Interviewer: The site on this target, an Hpt domain-containing protein from the Cyanobacteriota/Melainabacteria group, is a helical surface with greasy side chains and exposed glycines beside a run of acids. How does a nanobody cover the greasy part while satisfying the charges?

The target sequence is: MGPSVVEESTIPALPDAPVNLKELEQALEIDGAHEIAAGFLEDVASIPEKLSRAVNSKDKEAIRSAAHLLKGCCLIIMAQDTAEKAARMERQAGSGELEHCEQLLPELLQSLQKTVKCLEAYIDES

The starting nanobody, numbered sequentially like the target, is: QVQLVESGGGLVQAGGSLRLSCAASGSIDILGNVGWYRQAPGKQRELVAAIFFSGGTAYADSVKGRFTLSRDNAKNTVYLQMNSLKPEDTAVYYCNVFSDGGYWGQGTQVTVSS

Predicted starting complex, target first:
Amino acid sequence: MGPSVVEESTIPALPDAPVNLKELEQALEIDGAHEIAAGFLEDVASIPEKLSRAVNSKDKEAIRSAAHLLKGCCLIIMAQDTAEKAARMERQAGSGELEHCEQLLPELLQSLQKTVKCLEAYIDES
Amino acid sequence: QVQLVESGGGLVQAGGSLRLSCAASGSIDILGNVGWYRQAPGKQRELVAAIFFSGGTAYADSVKGRFTLSRDNAKNTVYLQMNSLKPEDTAVYYCNVFSDGGYWGQGTQVTVSS
């Protein structure tokens, strides 16, 4: 029997959390934060497929449009890392830097997946 | 250029109603995500209500049941209907469509007197 409770209490919060849930609850309180998380999950469900298809077909406007929508969703729920990557892809598509969009796509989708799983876990806790 | 304009604020007694508008011109399309935020004196700007691009809405608990978002695509406008207003709702209200630069407009003042 070690002091395992002390170890847990001294573990710093991971600084790379995909969503600042404490801040989200501060802004909206618990029910509002759950509501916005559910709305986000519904809205972004089709984005990975849309982005992948747009990037694969080199469709500049489709990339820009999908990245723009994703950026807005992420800013609303305070998912800063995914929002930053979506904003970057929006700019790259707007300037025609499609090879950069191709390189960024895996990182963006991974960041989005972490955000989605964070919010799914959040909703399940209540 | 393209502008986003908040309007509809004013002075109202507690229990009253106001309807705020967020209208866009030019190439800005509010069919995407729109967030309404407010900032009271000495406080940080806070999210009040949001409408997502597929039509889902969410509200801060402090305004739920009293505030309602709607969108009029023909007028390129989002409305925030505010009913049963309280002095605590006094703030400058801003809409954000997340266009370039993270700009906040001038906002519209809502003052609720008791």
């Amino acid at each position: 029997m070690g002091p395992s409770v002390v170890e847990e209490s001294t573990i710093p919060a991971l600084p790379d959390a995909p969503v600042n849930l404490k801040e989200l609850e501060q802004a909206l309180e618990i029910d509002g934060a759950h509501e916005i998380a559910a709305g986000f999950l519904e809205d972004v469900a089709s984005i990975p497929e849309k982005l992948s298809r747009a990037v694969n077909s080199k469709d500049k406007e489709a990339i820009r449009s999908a990245a723009h929508l994703l950026k807005g969703c992420c800013l609303i729920i305070m998912a800063q890392d995914t929002a930053e990557k979506a904003a970057r892809m929006e700019r790259q598509a707007g300037s025609g830097e499609l090879e950069h969009c191709e390189q960024l796509l895996p990182e963006l989708l991974q960041s989005l997946q972490k955000t989605v799983k964070c919010l799914e876990a959040y909703i399940d806790e209540s | 250029q393209v502008q986003l304009v908040e309007s509809g604020g004013g002075l109202v007694q507690a229990g009253g109603s106001l309807r705020l508008s967020c209208a866009a011109s030019g190439s800005i399309d509010i069919l995407g995500n729109v967030g309404w935020y407010r900032q009271a004196p000495g406080k940080q700007r806070e999210l009040v209500a949001a409408i997502f691009f597929s039509g889902g809405t969410a509200y801060a608990d402090s305004v739920k049941g009293r505030f309602t978002l709607s969108r009029d695509n023909a007028k390129n406008t989002v409305y925030l209907q505010m009913n049963s207003l309280k002095p605590e709702d006094t703030a400058v209200y801003y809409c954000n469509v997340f266009s370039d630069g993270g700009y906040w407009g001038q906002g519209t003042q809502v003052t609720v007197s008791s």

Designer: Every structure and outcome here is computed, with no experimental backing. Initially, the binder's CDR2 residue F52 lies across target I36, G39, F40, D43, C73 and I76, while its neighbours F53 and S54 hydrogen-bond to target D43. In CDR1, N33 sits against target G72, C73 and I76, and in CDR3, F98 covers target G72, L75 and I76.

Interviewer: Does F53V/S54N make it a weaker binder?

Designer: Yes, much weaker by prediction. No reliable complex emerges, so there are no new contacts to inspect. Valine may be too short to replace F53 against target L69 and C73, but either substitution could be responsible.

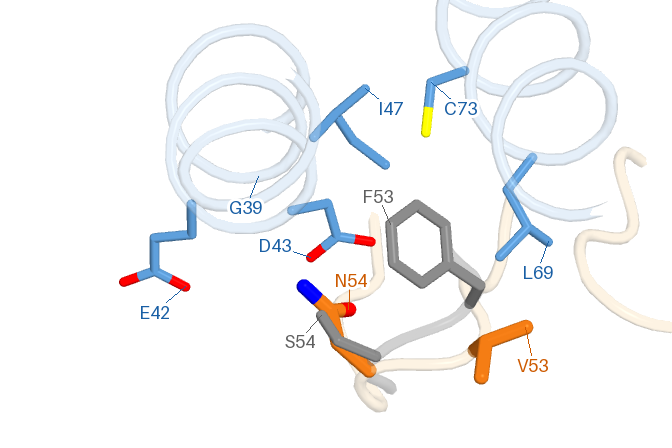
F53V/S54N is laid onto the earlier pose near target D43, L69 and C73, with old side chains gray, new ones orange and target residues blue. The close-ups each come from a single predicted structure, whose polar contacts are dashed; a bond that most other predictions lack is treated as absent in the text.

Interviewer: Is S54A/V97G/F98P bad news for binding?

Designer: Yes, very bad news in the model. Alanine keeps the backbone hydrogen bond to target D43 but has no hydroxyl for the side-chain bond. Proline retains only target L75 from F98's contacts, and the binder shifts. Together with glycine at 97, it may also reshape CDR3.

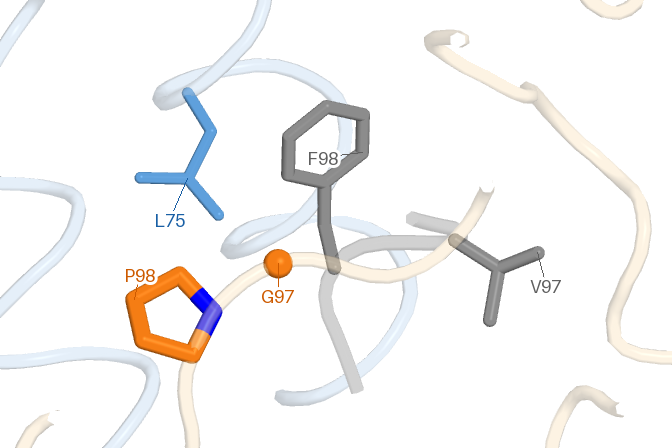
F98P and V97G appear near target L75, with the old binder laid onto the new pose.

Interviewer: Would N33D/S54L/S99T tighten or loosen the grip?

Designer: Loosen it greatly, the prediction says, leaving no trustworthy pose. N33 had hydrogen-bonded to the backbone of target L69. Aspartate cannot donate that bond and would bring charge to a largely nonpolar patch, though the other substitutions may contribute.

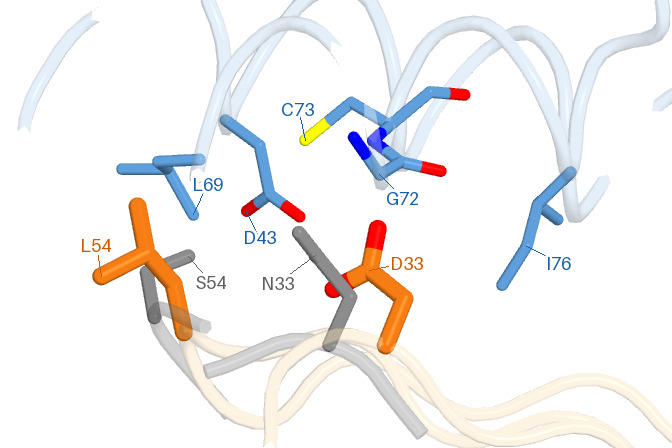
N33D and S54L are shown with target D43, L69, G72, C73 and I76.

Interviewer: Does S54P/S99I weaken binding?

Designer: Yes, predicted binding is far weaker, again without a dependable complex. Proline lacks both the hydroxyl and the backbone NH that serine can offer target D43, a plausible cause. S99 had only grazed target K71.

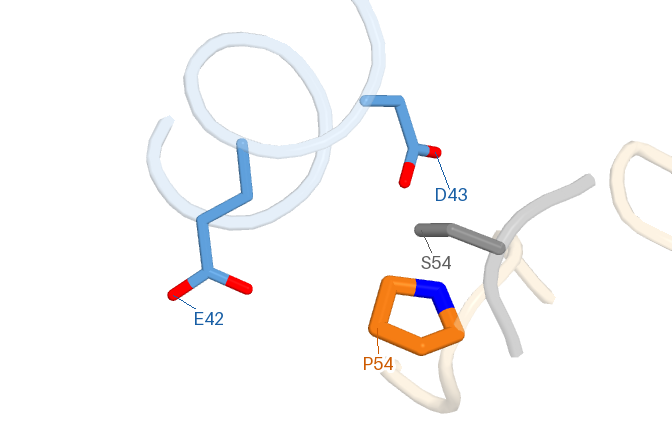
S54P is shown beside target E42 and D43.

Interviewer: Is S54E/Y59L bad news?

Designer: Neither good nor bad, as modelled, so the starting sequence remains the working design. Both CDR2 positions keep their backbone hydrogen bonds, 54 to target D43 and 59 to target E35. The serine's side-chain bond disappears, which suggests the backbone matters more here.

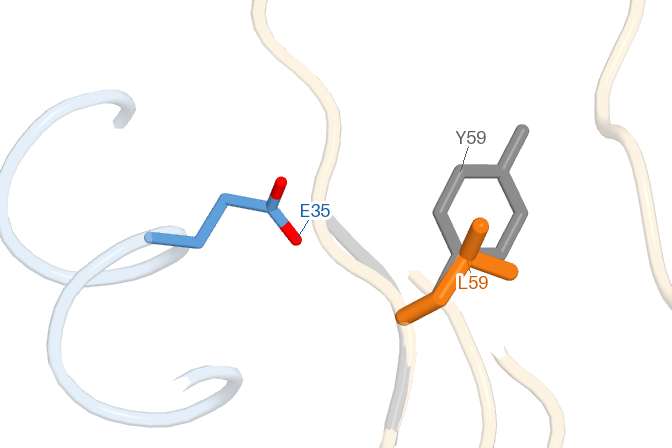
Y59L is shown beside target E35.

Interviewer: Would N33P/F52M tighten the grip or loosen it?

Designer: Tighten it, according to the model, and this becomes the working design. Proline gives up the hydrogen bond to target L69 but still rests on G72, C73 and I76, where a compact nonpolar ring seems suitable. Flexible methionine covers most of phenylalanine's patch. The binder shifts, its D29 gaining a salt bridge to target R64 and its framework L47 reaching target A27. Neither substitution can take sole credit.

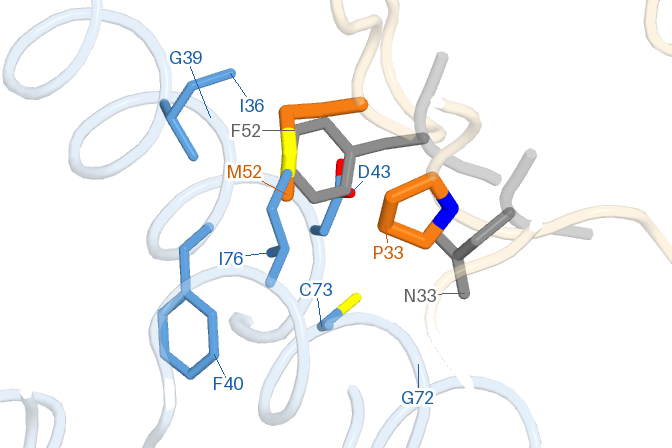
F52M and N33P are shown with target I36, G39, F40, D43, G72, C73 and I76.

Interviewer: Does D29N/P33D/S99D make binding weaker?

Designer: Yes, far weaker in the prediction. Neutral N29 loses the salt bridge, while D33 sits near the like charge of target D43 and no longer covers G72 or I76. The pose moves, and binder M52 also leaves target I76. Charge at 33 is a likely culprit.

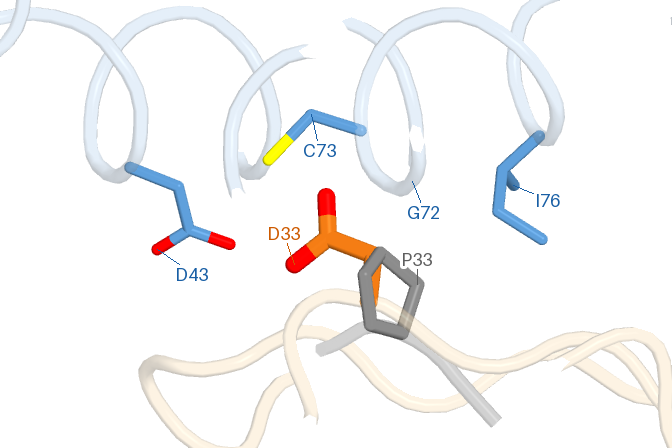
P33D is shown with target D43, G72, C73 and I76.

Interviewer: Is S54N/G56N/A58G bad news for the binder?

Designer: No, it is predicted to be good news, and all three join the working design. N54 keeps the backbone bond to target D43 and hydrogen-bonds to E42. Where glycine made no lasting contact, N56 bonds to target E35's side chain and backbone and rests on G39. Amides can donate to these acids without adding charge, which probably helps. G58 makes lighter contact than alanine did, and binder K64 gains a salt bridge to target D31. S54N also featured in the first step, so it is evidently not harmful in every setting.

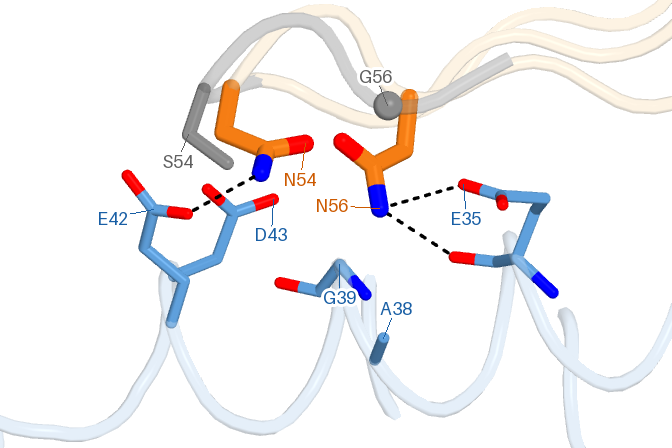
S54N and G56N are shown with target E35, A38, G39, E42 and D43.

Interviewer: Would F53M/Y59I tighten or loosen the hold?

Designer: The predicted hold loosens. Methionine keeps phenylalanine's contacts with target D43 and L69, and position 59 only brushes the target either way, so local contacts explain little. Elsewhere, the K64 salt bridge goes and binder F98 leaves target I76.

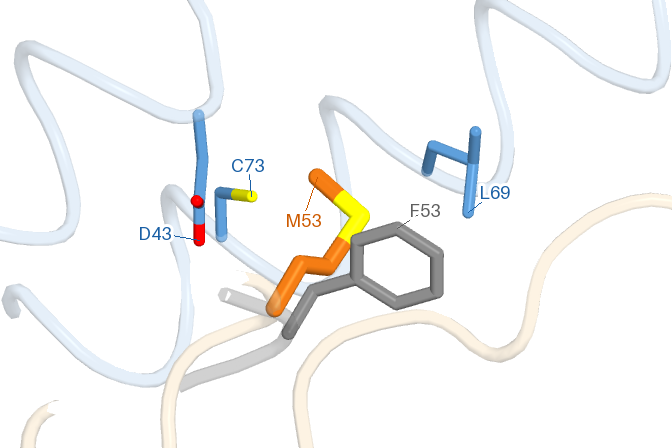
F53M is shown with target D43, L69 and C73.

Interviewer: Does D29E/S99P weaken the interaction?

Designer: Yes, it is computed to be weaker. Glutamate keeps the charge but, being longer, may be misplaced, as it only skims target R64. P99 settles on target L75 while neighbouring F98 loses target I76, perhaps because proline constrains the loop.

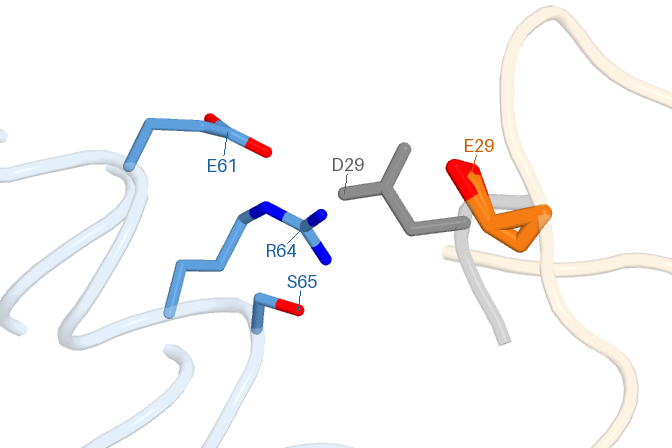
D29E is shown with target E61, R64 and S65.

Interviewer: Is D29E/P33L/F98W bad news?

Designer: Yes, very bad news for predicted binding. Glutamate again misses the salt bridge. Leucine and tryptophan touch the same target residues as their predecessors, so their contacts don't explain a drop this large. Their extra bulk may fit poorly around target I76.

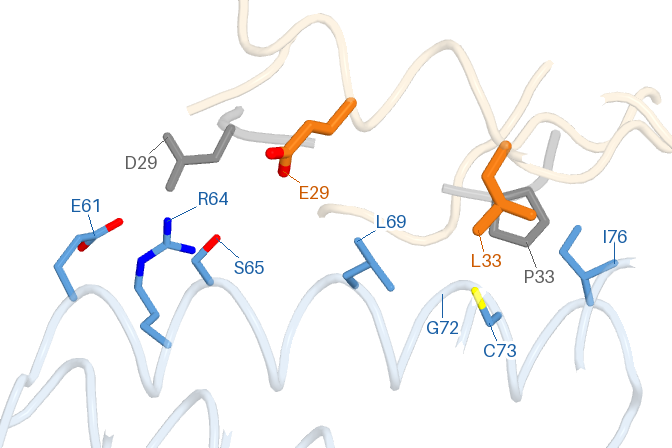
P33L and D29E are shown with target E61, R64, S65, L69, G72, C73 and I76.

Interviewer: Would A50N/T57V/D100G tighten or loosen things?

Designer: Loosen them sharply, in the model. All three original residues touch the target only lightly, yet the binder shifts and its L47 leaves target A27. Polar asparagine may be unwelcome where A50 bordered target L28, I36 and I76, but the cause is uncertain.

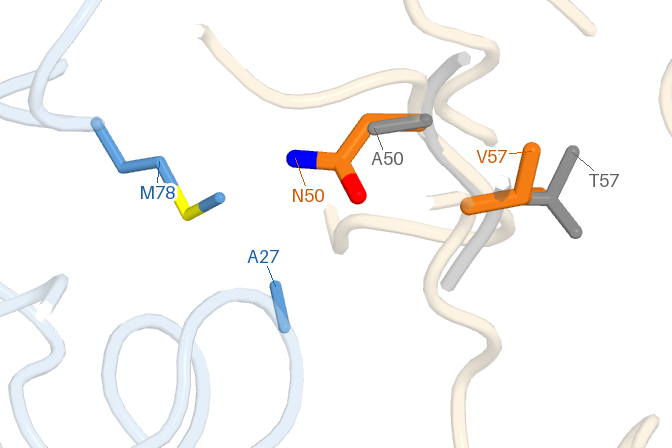
A50N and T57V appear with target A27 and M78, the old binder laid onto the new pose.

Interviewer: Does F53N/T57W/F98L give a weaker binder?

Designer: Yes, a much weaker one is predicted. N53 keeps the backbone bond to target D43 but loses L69, and L98 holds target L75 without I76. Tryptophan adds little contact, and binder N56 loses its bond to target E35's side chain. Reduced nonpolar coverage probably contributes.

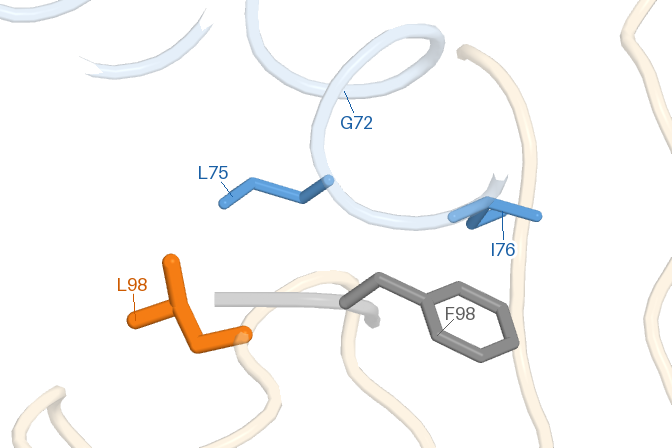
F98L is shown with target G72, L75 and I76.

Interviewer: Is G58P/S99W bad news?

Designer: Yes, very bad: the prediction yields no credible complex. G58 lies close to target L28, G32 and I36, where proline could distort the binder's strand. Tryptophan at 99, near target L75, might instead crowd CDR3.

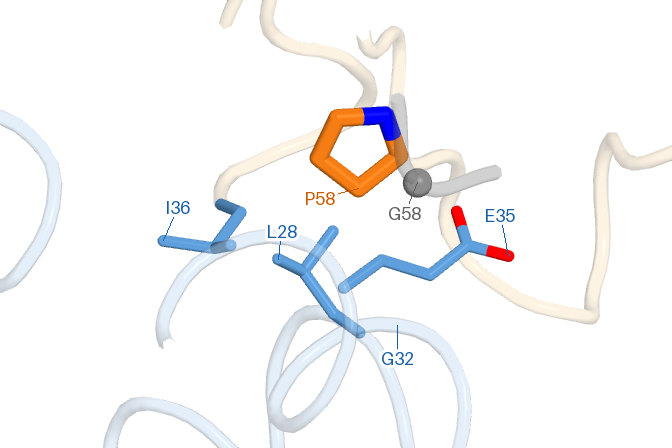
G58P is shown with target L28, G32, E35 and I36.

Interviewer: Would F53G/D100S tighten or loosen the grip?

Designer: Loosen it, by prediction. Glycine preserves the backbone bond to target D43 but has no side chain to lay against D43 and L69. Position 100 loses only a faint contact with target L75, making the missing ring the likelier cause.

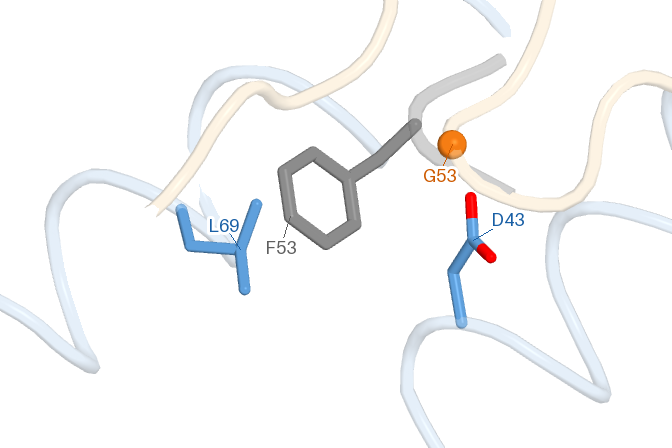
F53G is shown with target D43 and L69.

Interviewer: Does I30T/M52F/F98Y weaken binding?

Designer: Yes, greatly, as computed. Threonine loses the light touch on target S65, H68 and L69, tyrosine loses target I76, and the pose shifts. Restored F52 covers all of methionine's patch, so lost coverage there is not the explanation. The added hydroxyls may suit these surroundings poorly.

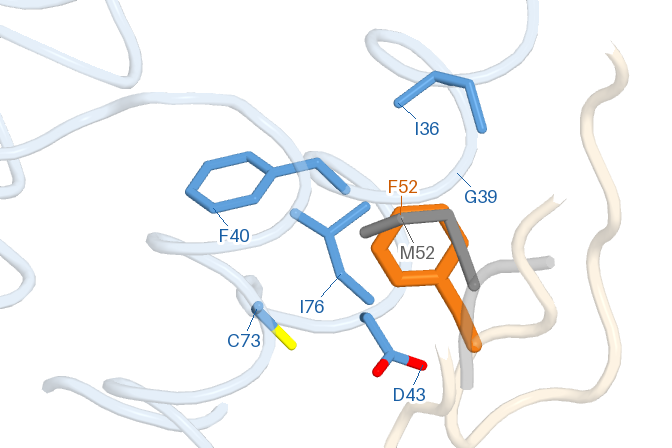
M52F is shown with target I36, G39, F40, D43, C73 and I76.

Interviewer: Is D29N/F53L bad news?

Designer: Neither good nor bad in the model, so the working design stays. Leucine reproduces phenylalanine's contacts with target D43 and L69, suggesting that an aromatic ring is optional. N29 gives up the salt bridge to target R64 but also removes a like charge near target E61, and those effects may cancel.

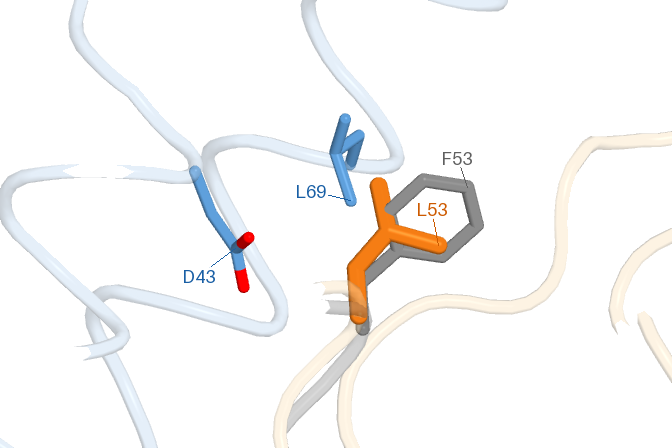
F53L is shown with target D43 and L69.

Interviewer: Which design comes out best overall?

Designer: The one carrying N33P/F52M/S54N/G56N/A58G, with a confidently modelled interface and far better predicted binding than the start.

Its sequence is: QVQLVESGGGLVQAGGSLRLSCAASGSIDILGPVGWYRQAPGKQRELVAAIMFNGNTGYADSVKGRFTLSRDNAKNTVYLQMNSLKPEDTAVYYCNVFSDGGYWGQGTQVTVSS

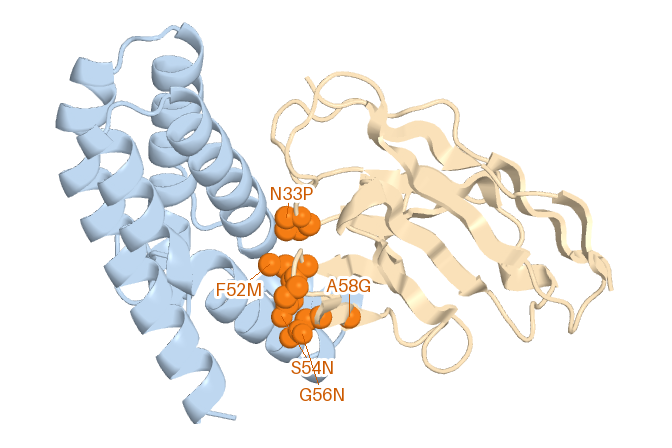
The whole final complex shows the target in pale blue and the binder in pale orange, with side chains that differ from the start as orange spheres.

Interviewer: What does this target want from a binder?

Designer: The predictions favor a nonpolar centre with neutral hydrogen-bond donors beside it. In the centre, compact P33 lies on target G72, C73 and I76, flexible M52 spans target I36, G39, F40, C73 and I76, and F98 covers target L75 and I76. Binder position 53 suits phenylalanine or leucine against target L69. Along the acidic edge, the backbone at 53 and 54 bonds to target D43, while N54 and N56 engage target E42 and E35. Framework L47 covers target A27 and L28, and binder K64 pairs with target D31. The salt bridge from binder D29 looks dispensable.

The predictions disfavor designs with charge or extra bulk at 33, a small or polar residue at 53, proline at 54 or 58, or any of the tested replacements for F98. Since every substitution comes with others, these preferences are inferences from combinations.